# Fitting a minibinder to an ASCH domain-containing protein

A tryptophan sits on a helix of the target, an ASCH domain-containing protein from Bacillota, in a site that mixes hydrophobic and acidic side chains. A 63-residue minibinder meets it with two helices and their connecting loop.

Target sequence: MRALSLRPDYAWEVLTGEKVFEYRTWPTKHRGDLLICATAKKIEGFISRHAIVVVEVTDCQKLSDGTYAWKLDNIRCIKPFPVKGQQRLFNVDDSLIEYPCEQDIIVIDGEEYVTDQFFDQYYEALVD

Starting binder: SEDERILAILNEIIETLWEMHRELREKGKKSPEEKALMRILIRDLFHYSEYAMKLEKRIARAQ

The predicted pose of the binder on its target:
């Protein structure tokens, strides 16, 4: 899977849906699944040195200041795993990516949520 | 709409919890109780954000 490294706080904002655009000085033609990884920078309250979440890149727009906005959508929790980040886009073996299984998901009013137990085991346990 | 009203309330809650988390994070040395509170905040922020995302998608589909 194509992957991109972000600061731990920004990677978390992607996970929570607060960050729907990634801003870079360079464009991408990549569309589809993107593995968001947190860099080695330790920021208290966040996860570093791990793959965090899978998203979909749906667009890349050139802005008036010459930077590029990458539109992120379709946020999917994973079981985070250790990763060495690289500059720009890099590849991570798809076999390392594990999604929540049926027992890790609850359905409320037709919508799927991960359980408290899944979050505690796979995300909260890694928070610095 | 009802979904829009609920989403506005959720966003206020999320913003407040993030502010509390940021203040604790920036404080530096923390007591065991303060560290435990940061973990509770992160857990609550995750679940409220998960609900807010679903609600945003539902609102967008209705347009």
């Amino acid at each position: 899977m194509r992957a991109l490294s972000l600061r731990p706080d920004y990677a978390w904002e992607v996970l929570t849906g607060e960050k729907v655009f990634e801003y870079r000085t360079w464009p991408t033609k990549h569309r589809g699944d993107l593995l968001i990884c947190a860099t080695a920078k330790k920021i208290e309250g966040f996860i570093s040195r791990h793959a965090i979440v899978v998203v979909e890149v749906t667009d890349c727009q050139k802005l008036s200041d010459g930077t590029y906005a990458w539109k992120l959508d379709n946020i999917r929790c994973i079981k985070p795993f250790p990763v060495k980040g690289q500059q720009r886009l890099f590849n991570v073996d798809d076999s390392l990516i594990e999604y929540p299984c049926e027992q890790d998901i609850i359905v409320i009013d037709g919508e799927e949520y991960v359980t408290d137990q899944f979050f505690d085991q796979y995300y909260e346990a890694l928070v610095d | 709409s009802e979904d829009e009203r609920i989403l506005a309330i959720l966003n206020e809650i999320i913003e407040t919890l993030w502010e509390m988390h940021r203040e604790l994070r920036e404080k530096g040395k923390k007591s065991p109780e303060e560290k435990a509170l940061m973990r509770i905040l992160i857990r609550d922020l995750f679940h409220y954000s998960e609900y807010a995302m679903k609600l945003e998608k539902r609102i967008a589909r209705a347009q």

All structures and outcomes here are computed, so real binding may differ. Each round mutates the working design, the best binder so far. Both chains have an F46, so watch which is meant.

## Round 1

Does the I14N/W18F/F46V variant hold the target as well as before? No, it is predicted to hold far less well.

Originally, the binder's first helix brushes target E18 with I14 and sets W18 against target W12, E18 and F46. On its second helix, F46 nestles among target L15, C77, V114 and F119. The variant has no reliable placement, perhaps because two large contact residues shrink together.

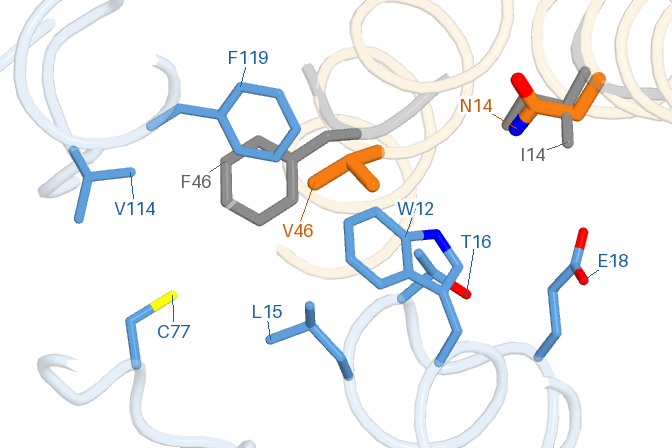
F46V and I14N, overlaid on the earlier pose near target E18, V114 and F119, with old side chains gray, new ones orange and target residues blue. Throughout, dashed lines are the polar contacts of just the one model drawn; a bond that most other predictions lack is treated as absent in the text.

## Round 2

Is L45I/E50Q better, worse or the same for binding? Better, by prediction, and it becomes the working design.

On the second helix, I45 gains a light touch on target T16. Q50, like the glutamate, rests on target Y113 and hydrogen-bonds to the V114 backbone. Binder K57 loses its salt bridge to target D73. Removing negative charge near an acidic surface may help, but neither mutation is tested alone.

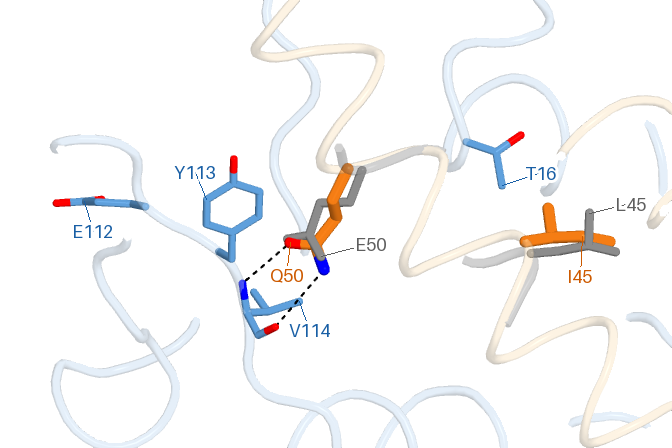
E50Q and L45I with target T16, Y113 and V114.

## Round 3

W18H/I45T/S49N: gain, loss or wash? A large predicted loss.

Binder H18 keeps a hydrogen bond to target E18 but gives up packing on target W12 and F46. T45 and N49 also reach target E18, while binder Q50 loses its backbone hydrogen bond. Reduced aromatic packing is one plausible cause.

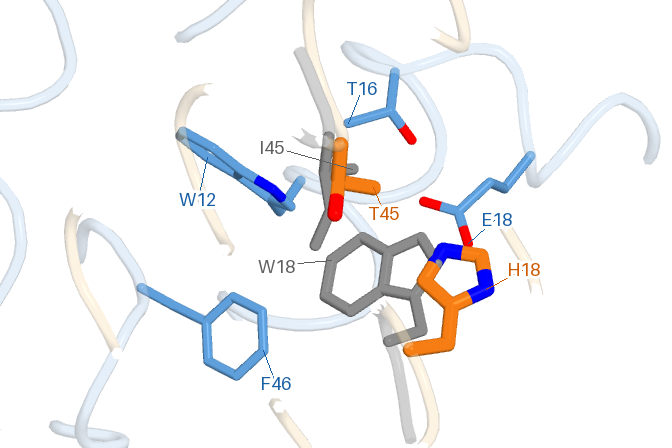
W18H and I45T with target W12, T16, E18 and F46.

## Round 4

Is H21E/K57M predicted to improve on the working design? No, it is a long step backward.

Beforehand, first-helix H21 lies against target F46, and second-helix K57 grazes target D73 and N74. The variant cannot be placed confidently. Both mutations make the binder more negative, which may suit this acidic site poorly.

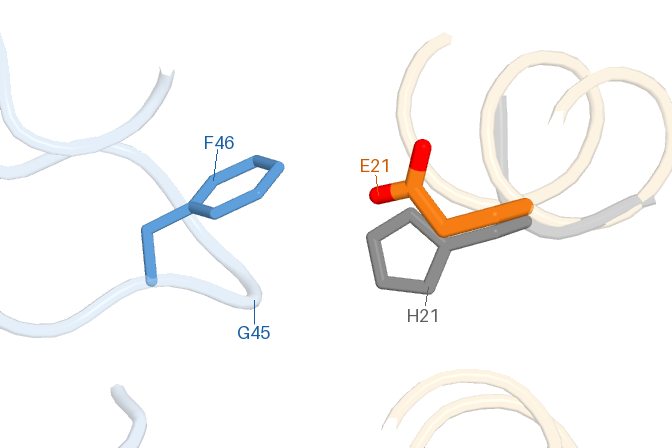
H21E with target G45 and F46.

## Round 5

After F46Y, how well does the binder bind? Far less well than before, the prediction suggests.

Binder F46 occupies the hydrophobic patch of target L15, C77, V114 and F119. Tyrosine adds only a hydroxyl, yet no dependable complex emerges. The patch may lack room or a partner for that polar group.

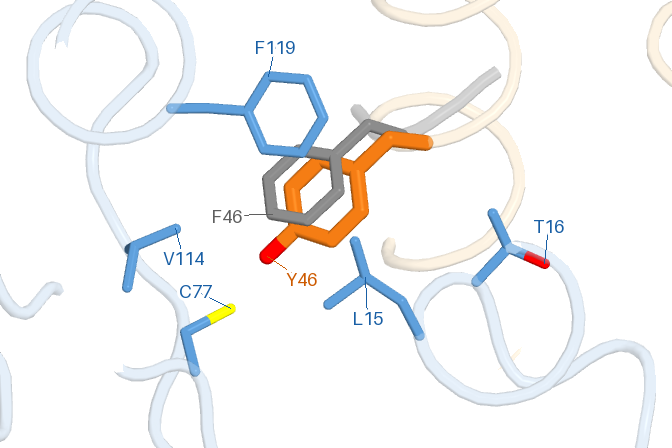
F46Y with target L15, C77, V114 and F119.

## Round 6

Does F46Q/K54F hold on as well as the working design? No, its predicted hold is much weaker.

Besides replacing the ring at binder position 46, this removes second-helix K54, which lies along target E111 and Y113 and hydrogen-bonds to the E112 backbone. The new arrangement is uncertain, and either mutation could be responsible.

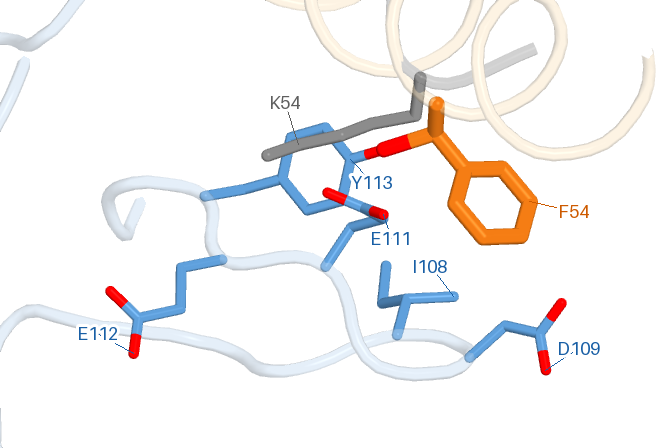
K54F with target E111, E112 and Y113.

## Round 7

Is M38V/R43K/H47K better, worse or the same? About the same in the prediction, so the working design stays.

All three lie on the second helix. V38, like the methionine, scarcely reaches the target. K43 preserves the salt bridge to target D120, and K47 adds one to target D116. An extra charge pair evidently need not bring a net gain.

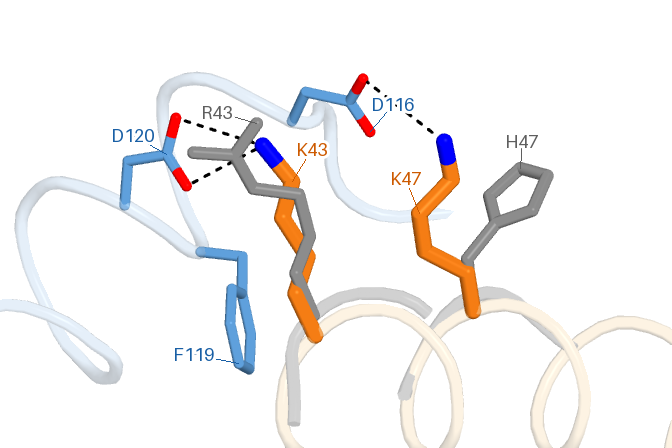
R43K and H47K with target D116, D120 and F119.

## Round 8

A quick check on M53S: gain, loss or wash? A heavy computed loss.

Second-helix M53 covers target T16 and I75, whereas serine meets only G17. Binder Q50 also loses its backbone hydrogen bond, and salt bridges rearrange. A long nonpolar side chain probably helps seat this end of the helix.

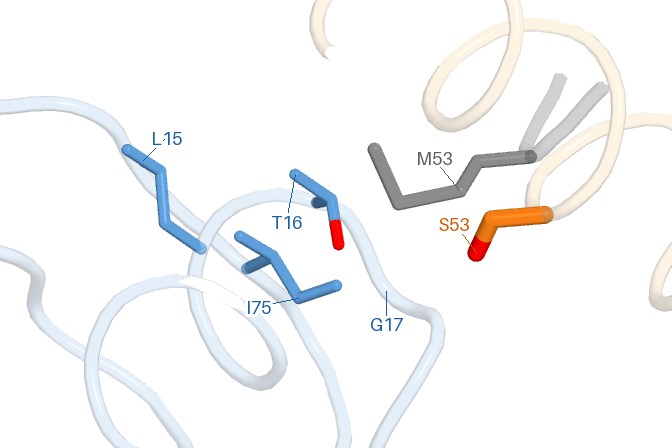
M53S with target T16, G17 and I75.

## Round 9

Is K35Q/F46Q expected to be an improvement? No, it is a major setback.

Second-helix K35 only skims target E44, while binder F46 has extensive hydrophobic contacts. The variant finds no convincing position. Losing the ring is the likelier cause, given the other replacements there.

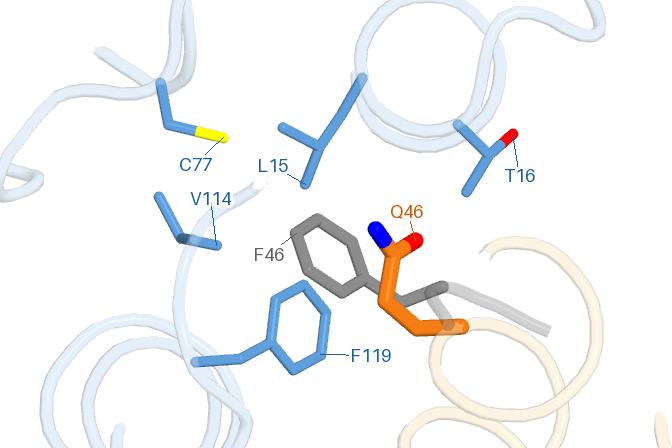
F46Q with target L15, C77, V114 and F119.

## Round 10

How well does the binder bind after K30S? It is predicted to bind less well.

In the binder's loop, K30 forms a salt bridge with target E44. Serine still hydrogen-bonds to that glutamate, but a neutral hydroxyl probably cannot replace the attraction between opposite charges.

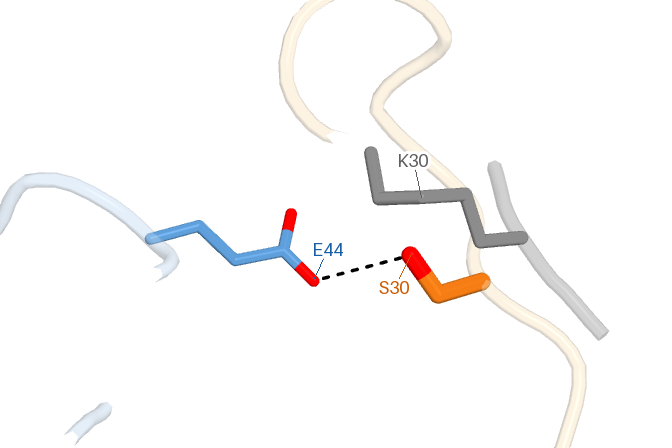
K30S with target E44.

## Round 11

Does R25K/R39K/R43L keep the same hold on the target? No, the modelled hold is far poorer.

In the working design, first-helix R25 makes only glancing contacts. Second-helix R39 pairs with target E124 and hydrogen-bonds to the E124 and V127 backbone, while binder R43 pairs with target D120. Leucine cannot form a salt bridge, but without a trustworthy pose the three effects remain unresolved.

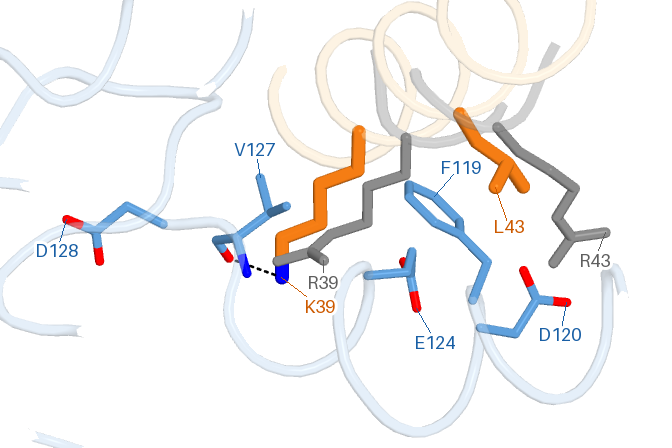
R39K and R43L with target D120, E124 and V127.

## Round 12

Is H47Y/K54M better, worse or the same? Far worse, as computed.

Binder Y47 gains packing on target D116 and F119 and a hydrogen bond to D120. M54 meets target I108 and Y113 but loses lysine's bond to the E112 backbone, and binder M53 leaves target I75. These losses, or the missing positive charge, may outweigh the additions.

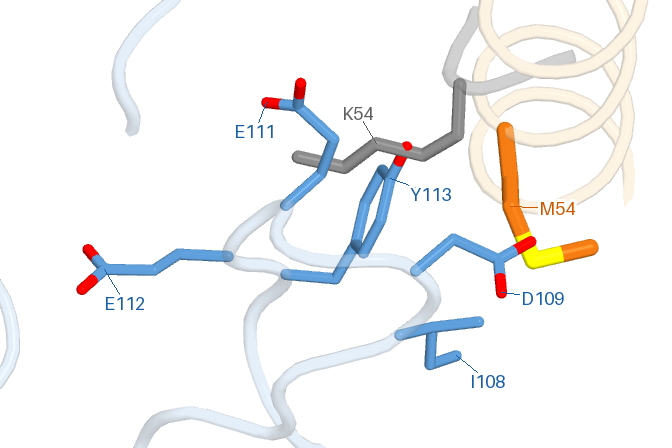
K54M with target I108, E112 and Y113.

## Round 13

R25K/I45V: gain, loss or wash? A steep predicted loss.

Binder R25 lightly touches target I43, E44 and F46, and binder I45 just reaches target T16. Both mutations are conservative, yet the variant has no reliable placement. These contacts do not explain the result.

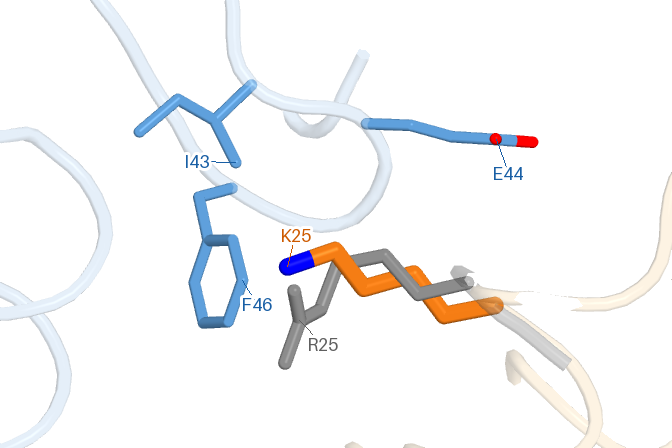
R25K with target I43, E44 and F46.

## Round 14

Is W18Y predicted to be an improvement? Yes, a large one, and it is carried forward.

Binder Y18 still lies against target W12 and E18, trades contact with target F46 for E13, and hydrogen-bonds to T16 instead of E18. The smaller ring seems to retain aromatic packing while placing its hydroxyl near a suitable partner.

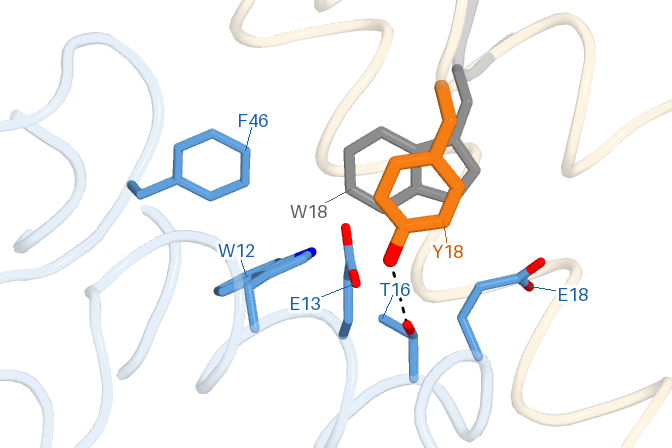
W18Y with target W12, E13, T16 and E18.

## Round 15

After Y18F, how well does the binder bind? Much less well, according to the prediction.

Without the hydroxyl, binder F18 loses the bond to target T16, leaves W12 and only brushes E13 and E18. In this setting, the hydrogen bond probably keeps the ring seated.

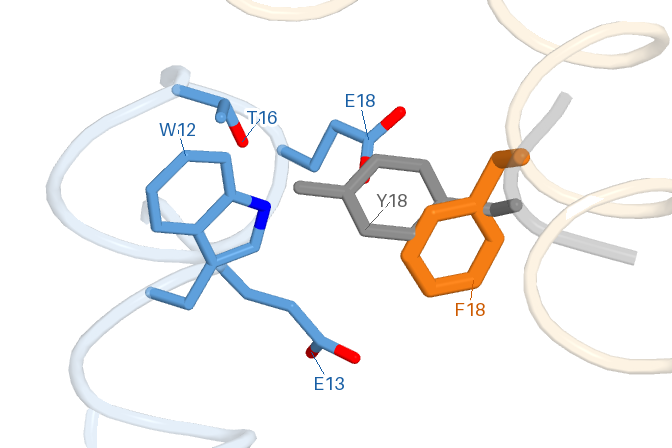
Y18F with target W12, E13, T16 and E18.

## Round 16

Does R43I/Q50E/K54M hold on as well as before? No, it is expected to hold less well.

Binder I43 keeps contact with target F119 but loses the D120 salt bridge. E50 and M54 stay against target Y113 but lose the backbone bonds to V114 and E112. Each mutation also makes the binder more negative, a likely disadvantage here.

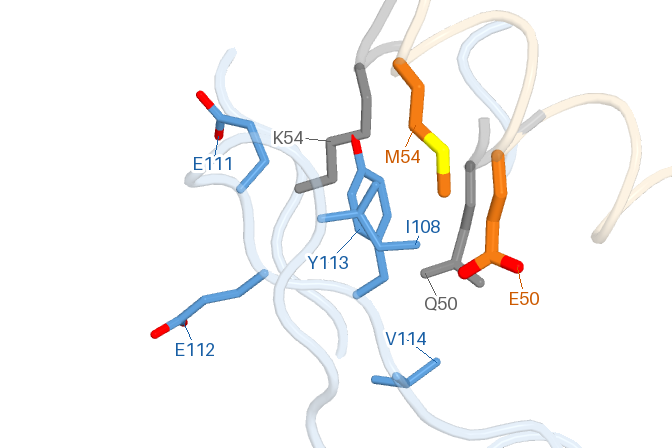
K54M and Q50E with target E112, Y113 and V114.

## Round 17

Is Y18F/R39K/I42R better, worse or the same? Better, by prediction, and all three mutations are kept.

Second-helix I42 touches target W12 and F46. Arginine instead spans target W12, G45, F119 and V127 and forms a salt bridge with E124, while binder K39 gives up that pairing and its backbone bonds. Binder F18 lacks the bond to target T16 but stays against W12 and E18. Since Y18F alone fares poorly, its companions apparently compensate. R42 is the likely contributor, though it is never tested alone.

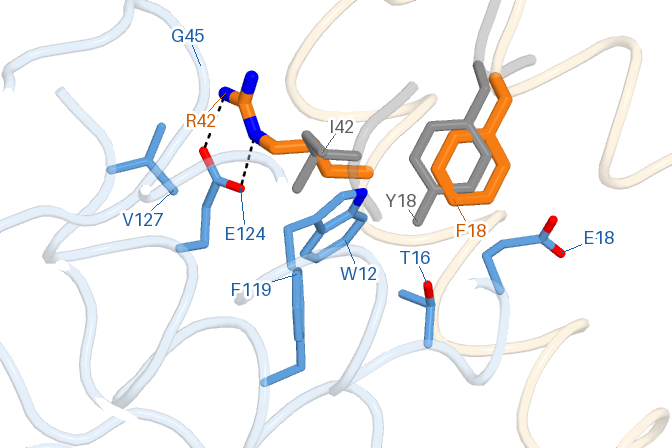
I42R and Y18F with target W12, E18, F119 and E124.

## What this target wants from a binder

The best design comes from round 17. It carries W18F/R39K/I42R/L45I/E50Q relative to the start and is predicted to bind far better, with a confidently modelled interface.

Final binder: SEDERILAILNEIIETLFEMHRELREKGKKSPEEKALMKILRRDIFHYSQYAMKLEKRIARAQ

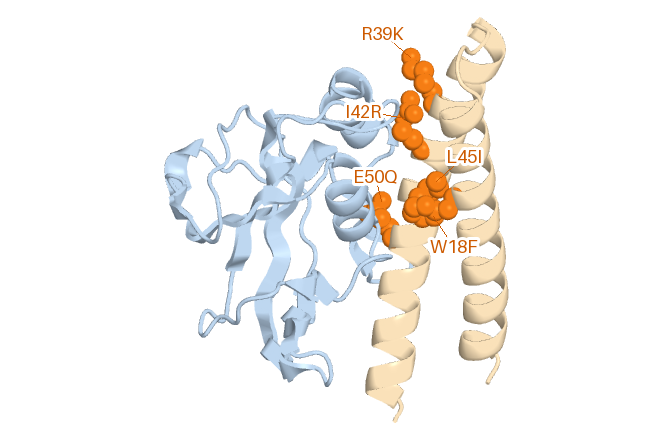
The final complex, with the target pale blue, the binder pale orange and side chains that differ from the start as orange spheres.

The predictions favor a hydrophobic center on the binder's second helix: phenylalanine at 46 against target C77, V114 and F119, and methionine at 53 against target T16 and I75. Binder position 18 suits an aromatic ring beside target W12. Tyrosine does best among single changes there, while phenylalanine succeeds only alongside R39K/I42R.

Around that center, they favor positive side chains facing acids: binder K30, R42, R43 and K54 meet target E44, E124, D120 and E111, respectively. Binder Q50 and K54 also hydrogen-bond to the backbone of the target's strand.

They disfavor smaller or more polar residues at binder positions 46 and 53, and generally combinations that add net negative charge or break those backbone bonds. Even conservative mutations can be costly, so judge each in the company of its neighbors.